User: The target is a DUF5062 domain-containing protein from Photobacterium: MKKHKNEAKLLKKALELGFAFAKKQGFNDLDRGVGSTDRVECIYRLLVECKQITPLAVDKEDGVNMKHKLVLWISRLLPENHELLQ

The starting design is a 94-residue minibinder: SLAERQLNELLRDVQRLISLIGNIVEIALGDDPDFEGNKRRATAHYKEFLGLQKRTLAKIYASEVPPDRKSLLRFVVNRLGKRARKQHRRVLAQ

A model of the two together, with the target as the first chain:
């Protein structure tokens, strides 16, 4: 499992963009509905269902690996020279 | 189209489910010392939530909404159910 220098900041960015993506899908205020402890799994599953990321293998589907999938997802969307990728 | 109207109705149902959770959360985090009143009101919101959840799931099943959209709607509605139950139990424990 590979870790990014700014993983926590990248995860925060991923959740922000994930809920913005949810709003574009019609799920307004979803972040208020799911609570802080469920946000990672909610966005992970949203992105899988919308084919934005591939699902983890069943035996690898835990909170740490879900966070890593979200970090990888946002890393692909940011410009190569983005400060969080330096 | 019929599928678009059904999807929009389902999305409004989801918004209402989220609103009902907010009502329970407000009671759970509030400072009203009338604990029995709090439990009664939260239970009323939770019962309304459960009724709407059941109807929403039935509408998803019966709708012409595309399968991948149905899958996403079911996922969201079920996760909201888990949160509503958690918050209701939180009030009952007071």
């Amino acid at each position: 499992m590979k870790k990014h220098k700014n993983e926590a900041k990248l995860l925060k960015k991923a959740l922000e963009l994930g809920f913005a993506f949810a709003k574009k899908q019609g799920f307004n205020d979803l972040d208020r509905g799911v609570g802080s402890t469920d946000r990672v799994e909610c966005i992970y599953r949203l992105l899988v269902e919308c084919k934005q990321i591939t699902p983890l293998a069943v035996d690898k589907e835990d909170g740490v690996n879900m966070k890593h999938k979200l970090v990888l997802w946002i890393s692909r969307l940011l410009p190569e020279n983005h400060e969080l990728l330096q | 189209s019929l599928a678009e109207r059904q999807l929009n109705e389902l999305l409004r149902d989801v918004q209402r489910l989220i609103s009902l959770i907010g009502n329970i959360v407000e009671i759970a985090l509030g400072d009203d010392p009338d604990f029995e009143g709090n439990k009664r009101r939260a239970t009323a919101h939770y019962k309304e939530f459960l009724g709407l959840q059941k109807r929403t799931l039935a509408k998803i099943y019966a709708s012409e909404v595309p399968p991948d959209r149905k899958s996403l709607l079911r996922f969201v509605v079920n996760r909201l159910g888990k949160r509503a139950r958690k918050q209701h139990r939180r009030v009952l424990a007071q």

How does it sit on the target?

Expert: It uses its first and third helices. Binder Leu11, Leu72, Leu73 and Val76 gather around Phe27 in a target loop, while Phe75 and Arg79 face a target helix. Binder Arg69 and Arg83 make hydrogen bonds at either end of the patch. Every structure here, and every gain, loss or lack of change, is computed rather than measured.

User: What does L72D do?

Expert: Predicted binding is greatly reduced. Binder Leu72 lies against target Phe27, Leu46 and Glu49, and with aspartate there is no reliable pose. A negative charge probably suits neither the hydrophobic pair nor the glutamate.

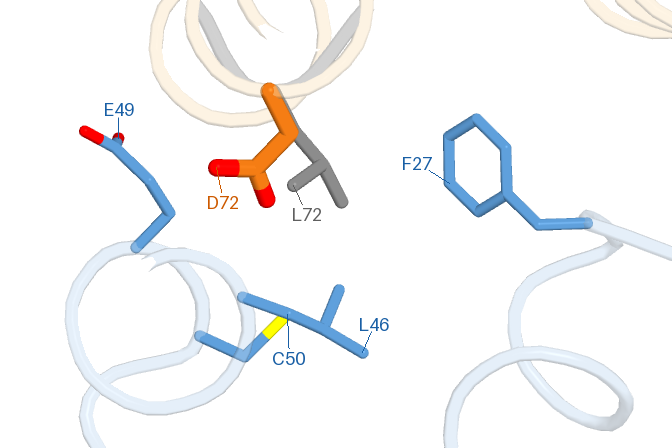
L72D laid onto the earlier pose near target Phe27, Leu46 and Glu49, with the old side chain gray, the new one orange and target residues blue. These views use one predicted model apiece and draw its polar contacts as dashes; the text follows the consensus of the predictions, so the two can differ.

User: And L73W/F75W?

Expert: This variant reduces predicted binding. Binder Leu73 touches target Phe27, and binder Phe75 rests on target Cys42 and Arg45. With two tryptophans the placement becomes uncertain, perhaps through crowding, though either could be responsible.

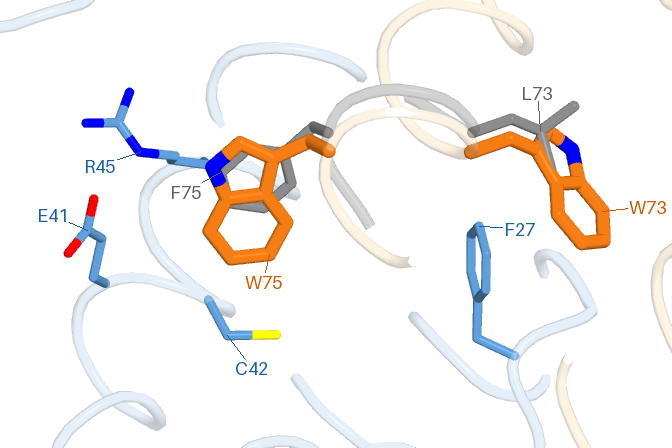
L73W/F75W beside target Phe27, Glu41, Cys42 and Arg45.

User: What about R5E?

Expert: Predicted binding is essentially unchanged. Neither side chain at this first-helix position keeps contact with the target, which may be why the charge reversal is tolerated. The starting design remains the baseline.

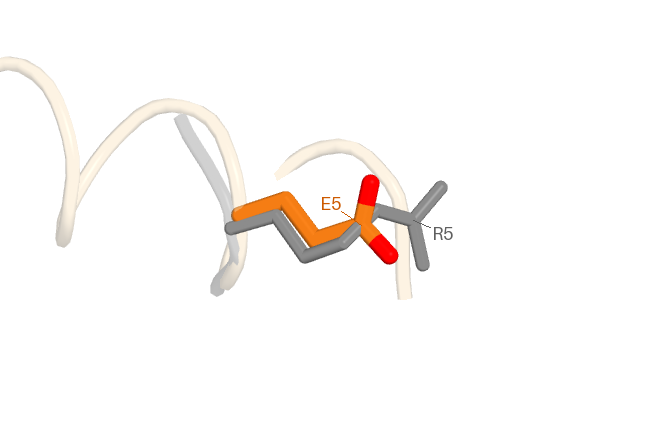
R5E, with no target residue close enough to draw.

User: How does R69Y/R83Q fare?

Expert: Predicted binding is sharply reduced. Binder Arg69 hydrogen-bonds to target Gln25, while binder Arg83 lies along target Gly33, Val34 and Gly35 and bonds to the Gly33 backbone. The variant has no dependable pose, and the two effects cannot be separated.

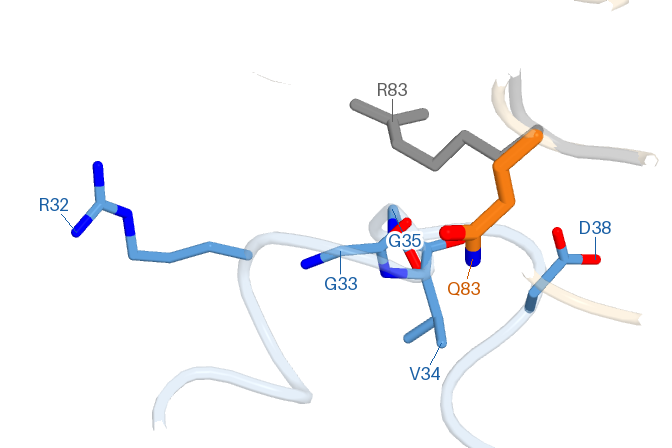
R83Q laid onto the earlier pose near target Gly33, Val34, Gly35 and Asp38.

User: What happens with I18V?

Expert: It reduces predicted binding. Ile18, on the binder's first helix, covers target Asp29, Leu30 and Gly33. Valine is a carbon smaller and no longer reaches Leu30, a lost hydrophobic contact that plausibly explains the drop.

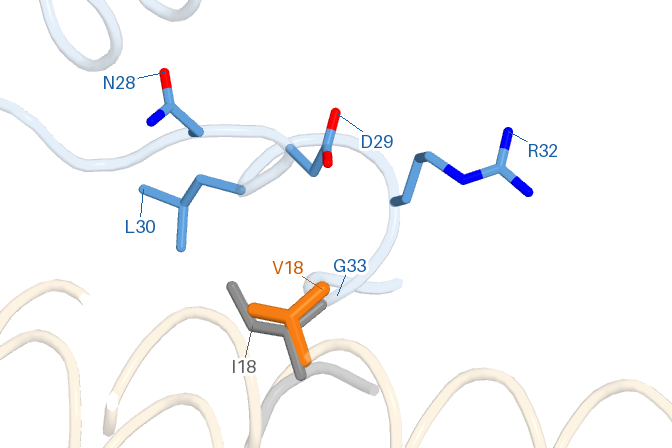
I18V beside target Asp29, Leu30 and Gly33.

User: And R69E/R83S?

Expert: Predicted binding is greatly reduced, and the binder cannot be placed reliably. These shorter side chains may fail to replace the arginines' hydrogen bonds to target Gln25 and Gly33.

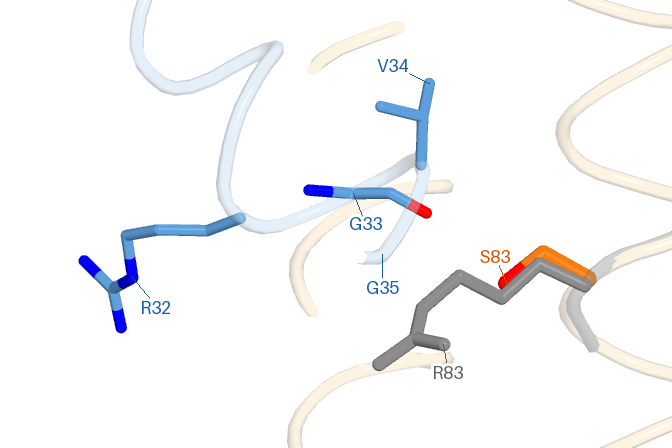
R83S laid onto the earlier pose near target Gly33, Val34 and Gly35.

User: What does Q15N/F75E do?

Expert: It brings a large reduction in predicted binding. In the baseline, binder Gln15 hydrogen-bonds to target Asp29, and binder Phe75 covers target Cys42 and Arg45. The variant gives no trustworthy pose. Asparagine may fall short, or glutamate may be a poor substitute for the ring, or both.

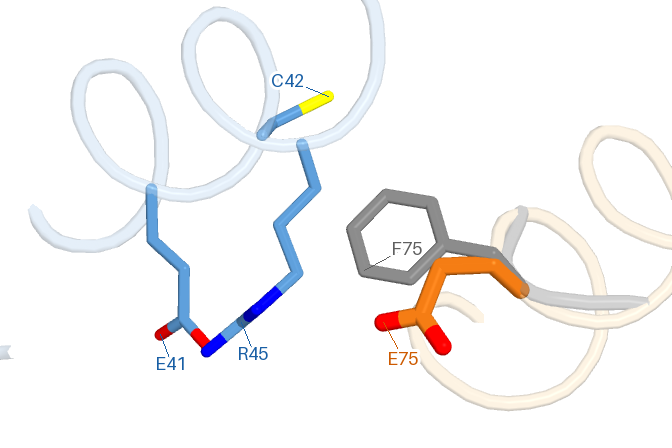
F75E laid onto the earlier pose near target Glu41, Cys42 and Arg45.

User: What about R69A alone?

Expert: Predicted binding is strongly reduced. Alanine cannot make the side-chain hydrogen bond to target Gln25, and no convincing pose emerges. This suggests that binder Arg69 helps hold that end of the interface.

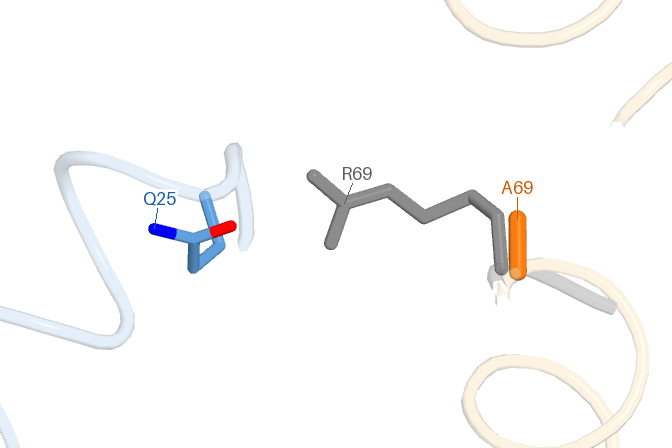
R69A laid onto the earlier pose near target Gln25.

User: And R83L alone?

Expert: Here too, predicted binding is greatly reduced and the pose is uncertain. Leucine's side chain cannot hydrogen-bond to the target backbone at Gly33 as arginine does, so this glycine-rich stretch may prefer a polar partner.

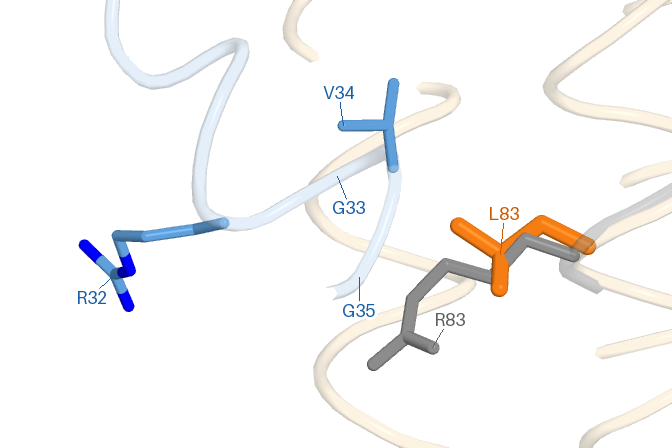
R83L laid onto the earlier pose near target Gly33, Val34 and Gly35.

User: How does R79F/Q87Y fare?

Expert: Predicted binding is greatly improved, and this variant becomes the baseline. On the binder's third helix, Arg79's salt bridges to target Asp38 and Glu41 give way to a phenylalanine resting on target Cys42. Binder Gln87 has no lasting contact, and its tyrosine replacement only grazes target Gly33 and Gly35.

Other contacts shift. Binder Leu72 trades target Leu46 for Cys50, binder Phe75 trades target Cys42 for Leu46, binder Arg69 adds a bond to the target's Gln25 backbone, and binder Ile18 loses target Gly33. Hydrophobic packing may be worth more here than the salt bridges, but neither mutation can be credited alone.

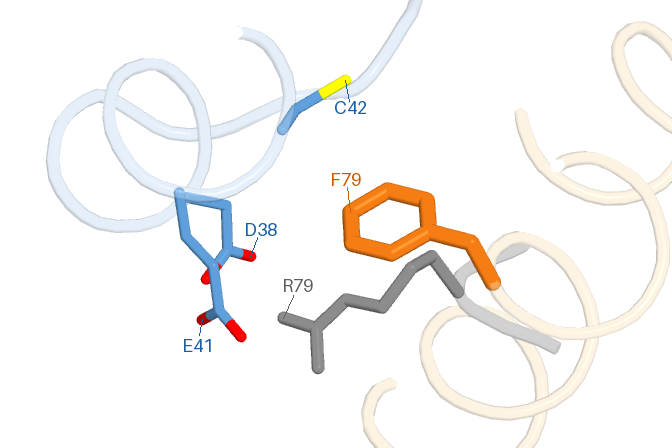
R79F beside target Asp38, Glu41 and Cys42.

User: What does R69Q do on that baseline?

Expert: Predicted binding is reduced. Binder Arg69 bonds to both the side chain and backbone of target Gln25, whereas glutamine holds no steady contact, probably for lack of reach. Binder Arg83 gains a bond to the target's Gly33 backbone, which does not make up the difference.

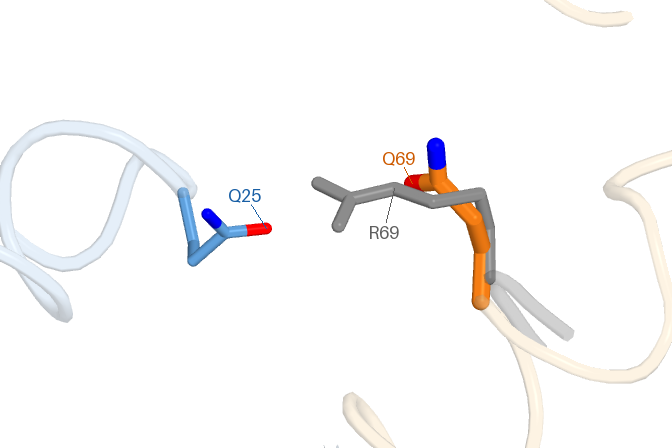
R69Q beside target Gln25.

User: And I18H?

Expert: The mutation sharply reduces predicted binding. Binder Ile18 sits on target Asp29 and Leu30. Histidine keeps Asp29 and bonds to its backbone, but exchanges Leu30 for target Arg32. Binder Lys82 also comes close to the like-charged target Arg45. As with valine, losing Leu30 is a likely cost.

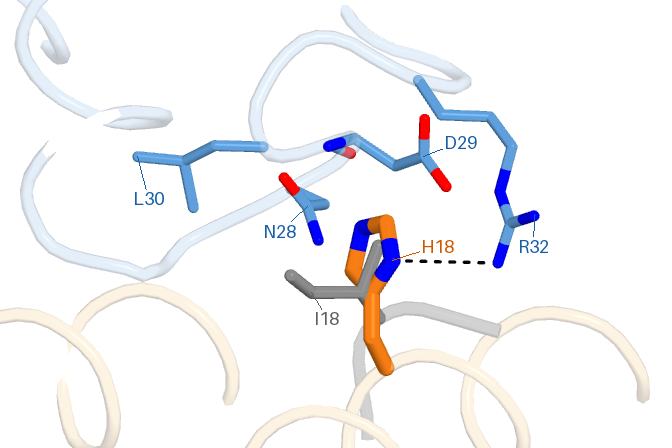
I18H beside target Asp29, Leu30 and Arg32.

User: What about G22W?

Expert: Predicted binding is reduced. Gly22, on the binder's first helix, only brushes target Arg32, while tryptophan lies against it. That added contact does not explain the decline.

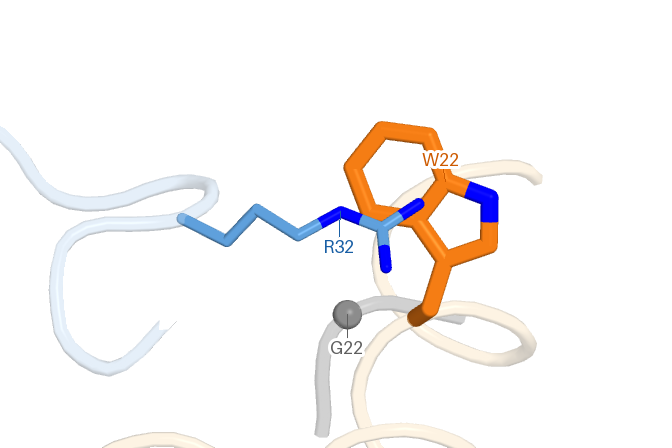
G22W beside target Arg32.

User: What happens with I21A?

Expert: It improves predicted binding and joins the baseline. Binder Ile21 has no persistent target contact, and alanine just skims target Gly33. Nearby, binder Ser19 and Asn23 gain hydrogen bonds with target Arg32, so the smaller side chain may let the first helix settle more favorably.

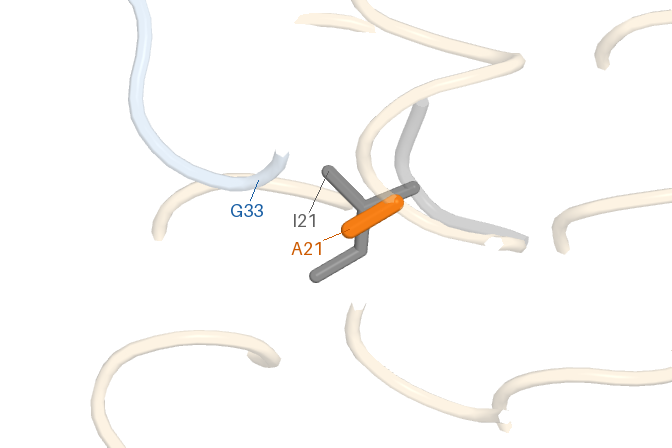
I21A beside target Gly33.

User: How does R83E fare?

Expert: Predicted binding is improved, and the mutation is carried forward. In this baseline, binder Arg83 forms a salt bridge with target Asp38. Glutamate lies against target Val34 and Asp38 and hydrogen-bonds to the target's Gly35 backbone. Binder Leu80 gains target Leu30, while binder Ile18 loses target Asp29 and binder Ser19 loses its backbone bond with target Arg32.

The new bond and packing may outweigh the like charge next to Asp38. That fits a preference for a polar partner here, although the leucine variant belongs to a different baseline.

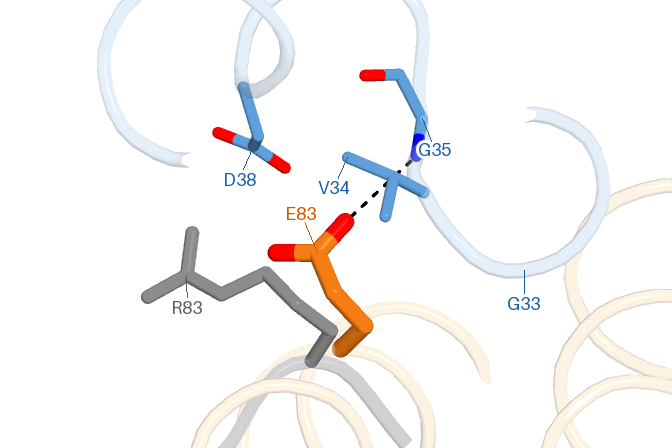
R83E beside target Val34, Gly35 and Asp38.

User: And L11Q?

Expert: Predicted binding is about the same, so the baseline keeps leucine. Binder Leu11 rests on target Gly26 and Phe27, whereas glutamine makes only glancing contact with target Gln25 and Gly26. This part of the packing appears dispensable.

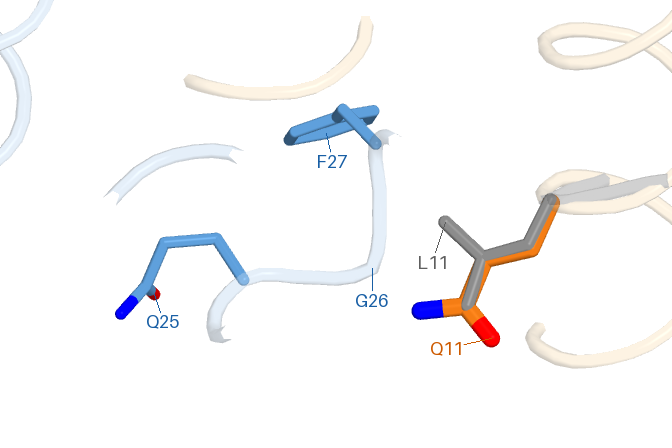
L11Q beside target Gln25, Gly26 and Phe27.

User: Which design ranks highest overall?

Expert: The one carrying I21A/R79F/R83E/Q87Y. Its predicted binding is greatly improved over the start, and its interface is modelled with confidence.

Its sequence is: SLAERQLNELLRDVQRLISLAGNIVEIALGDDPDFEGNKRRATAHYKEFLGLQKRTLAKIYASEVPPDRKSLLRFVVNFLGKEARKYHRRVLAQ

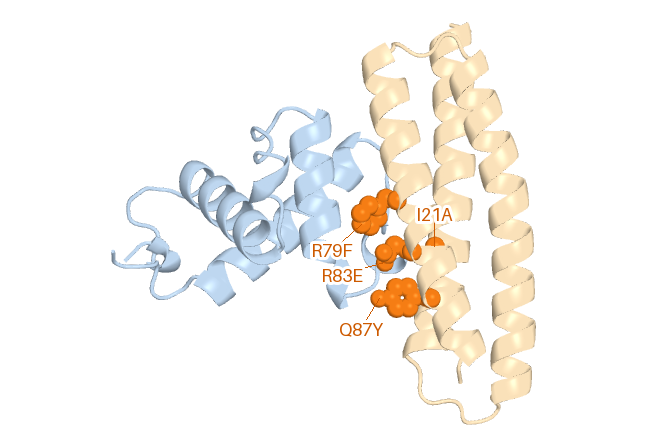
The whole final complex, with the target pale blue, the binder pale orange and the side chains that differ from the start as orange spheres.

User: What does this target want from a binder?

Expert: The predictions favor hydrophobic side chains around target Phe27 and Leu30, supplied by binder Val14, Ile18, Leu72, Leu73, Val76 and Leu80. Beside them, the binder's aromatic Phe75 and Phe79 cover the target helix around Leu46 and Cys42, though the evidence for Phe79 is shared with binder Tyr87.

At the edges, they favor polar partners: binder Arg69 for target Gln25, and binder Glu83 for the target's Gly35 backbone. In the final model, binder Lys86 also pairs with target Asp38, and binder Ser19 and Asn23 bond to target Arg32. Small alanine is preferred to isoleucine at binder position 21, while positions 5 and 11 tolerate the changes tried.

On the binder, the predictions argue against aspartate at 72, shorter replacements for Arg69, side chains at 18 that give up target Leu30, tryptophan at 22 and leucine at 83. The pairs L73W/F75W and Q15N/F75E are also disfavored.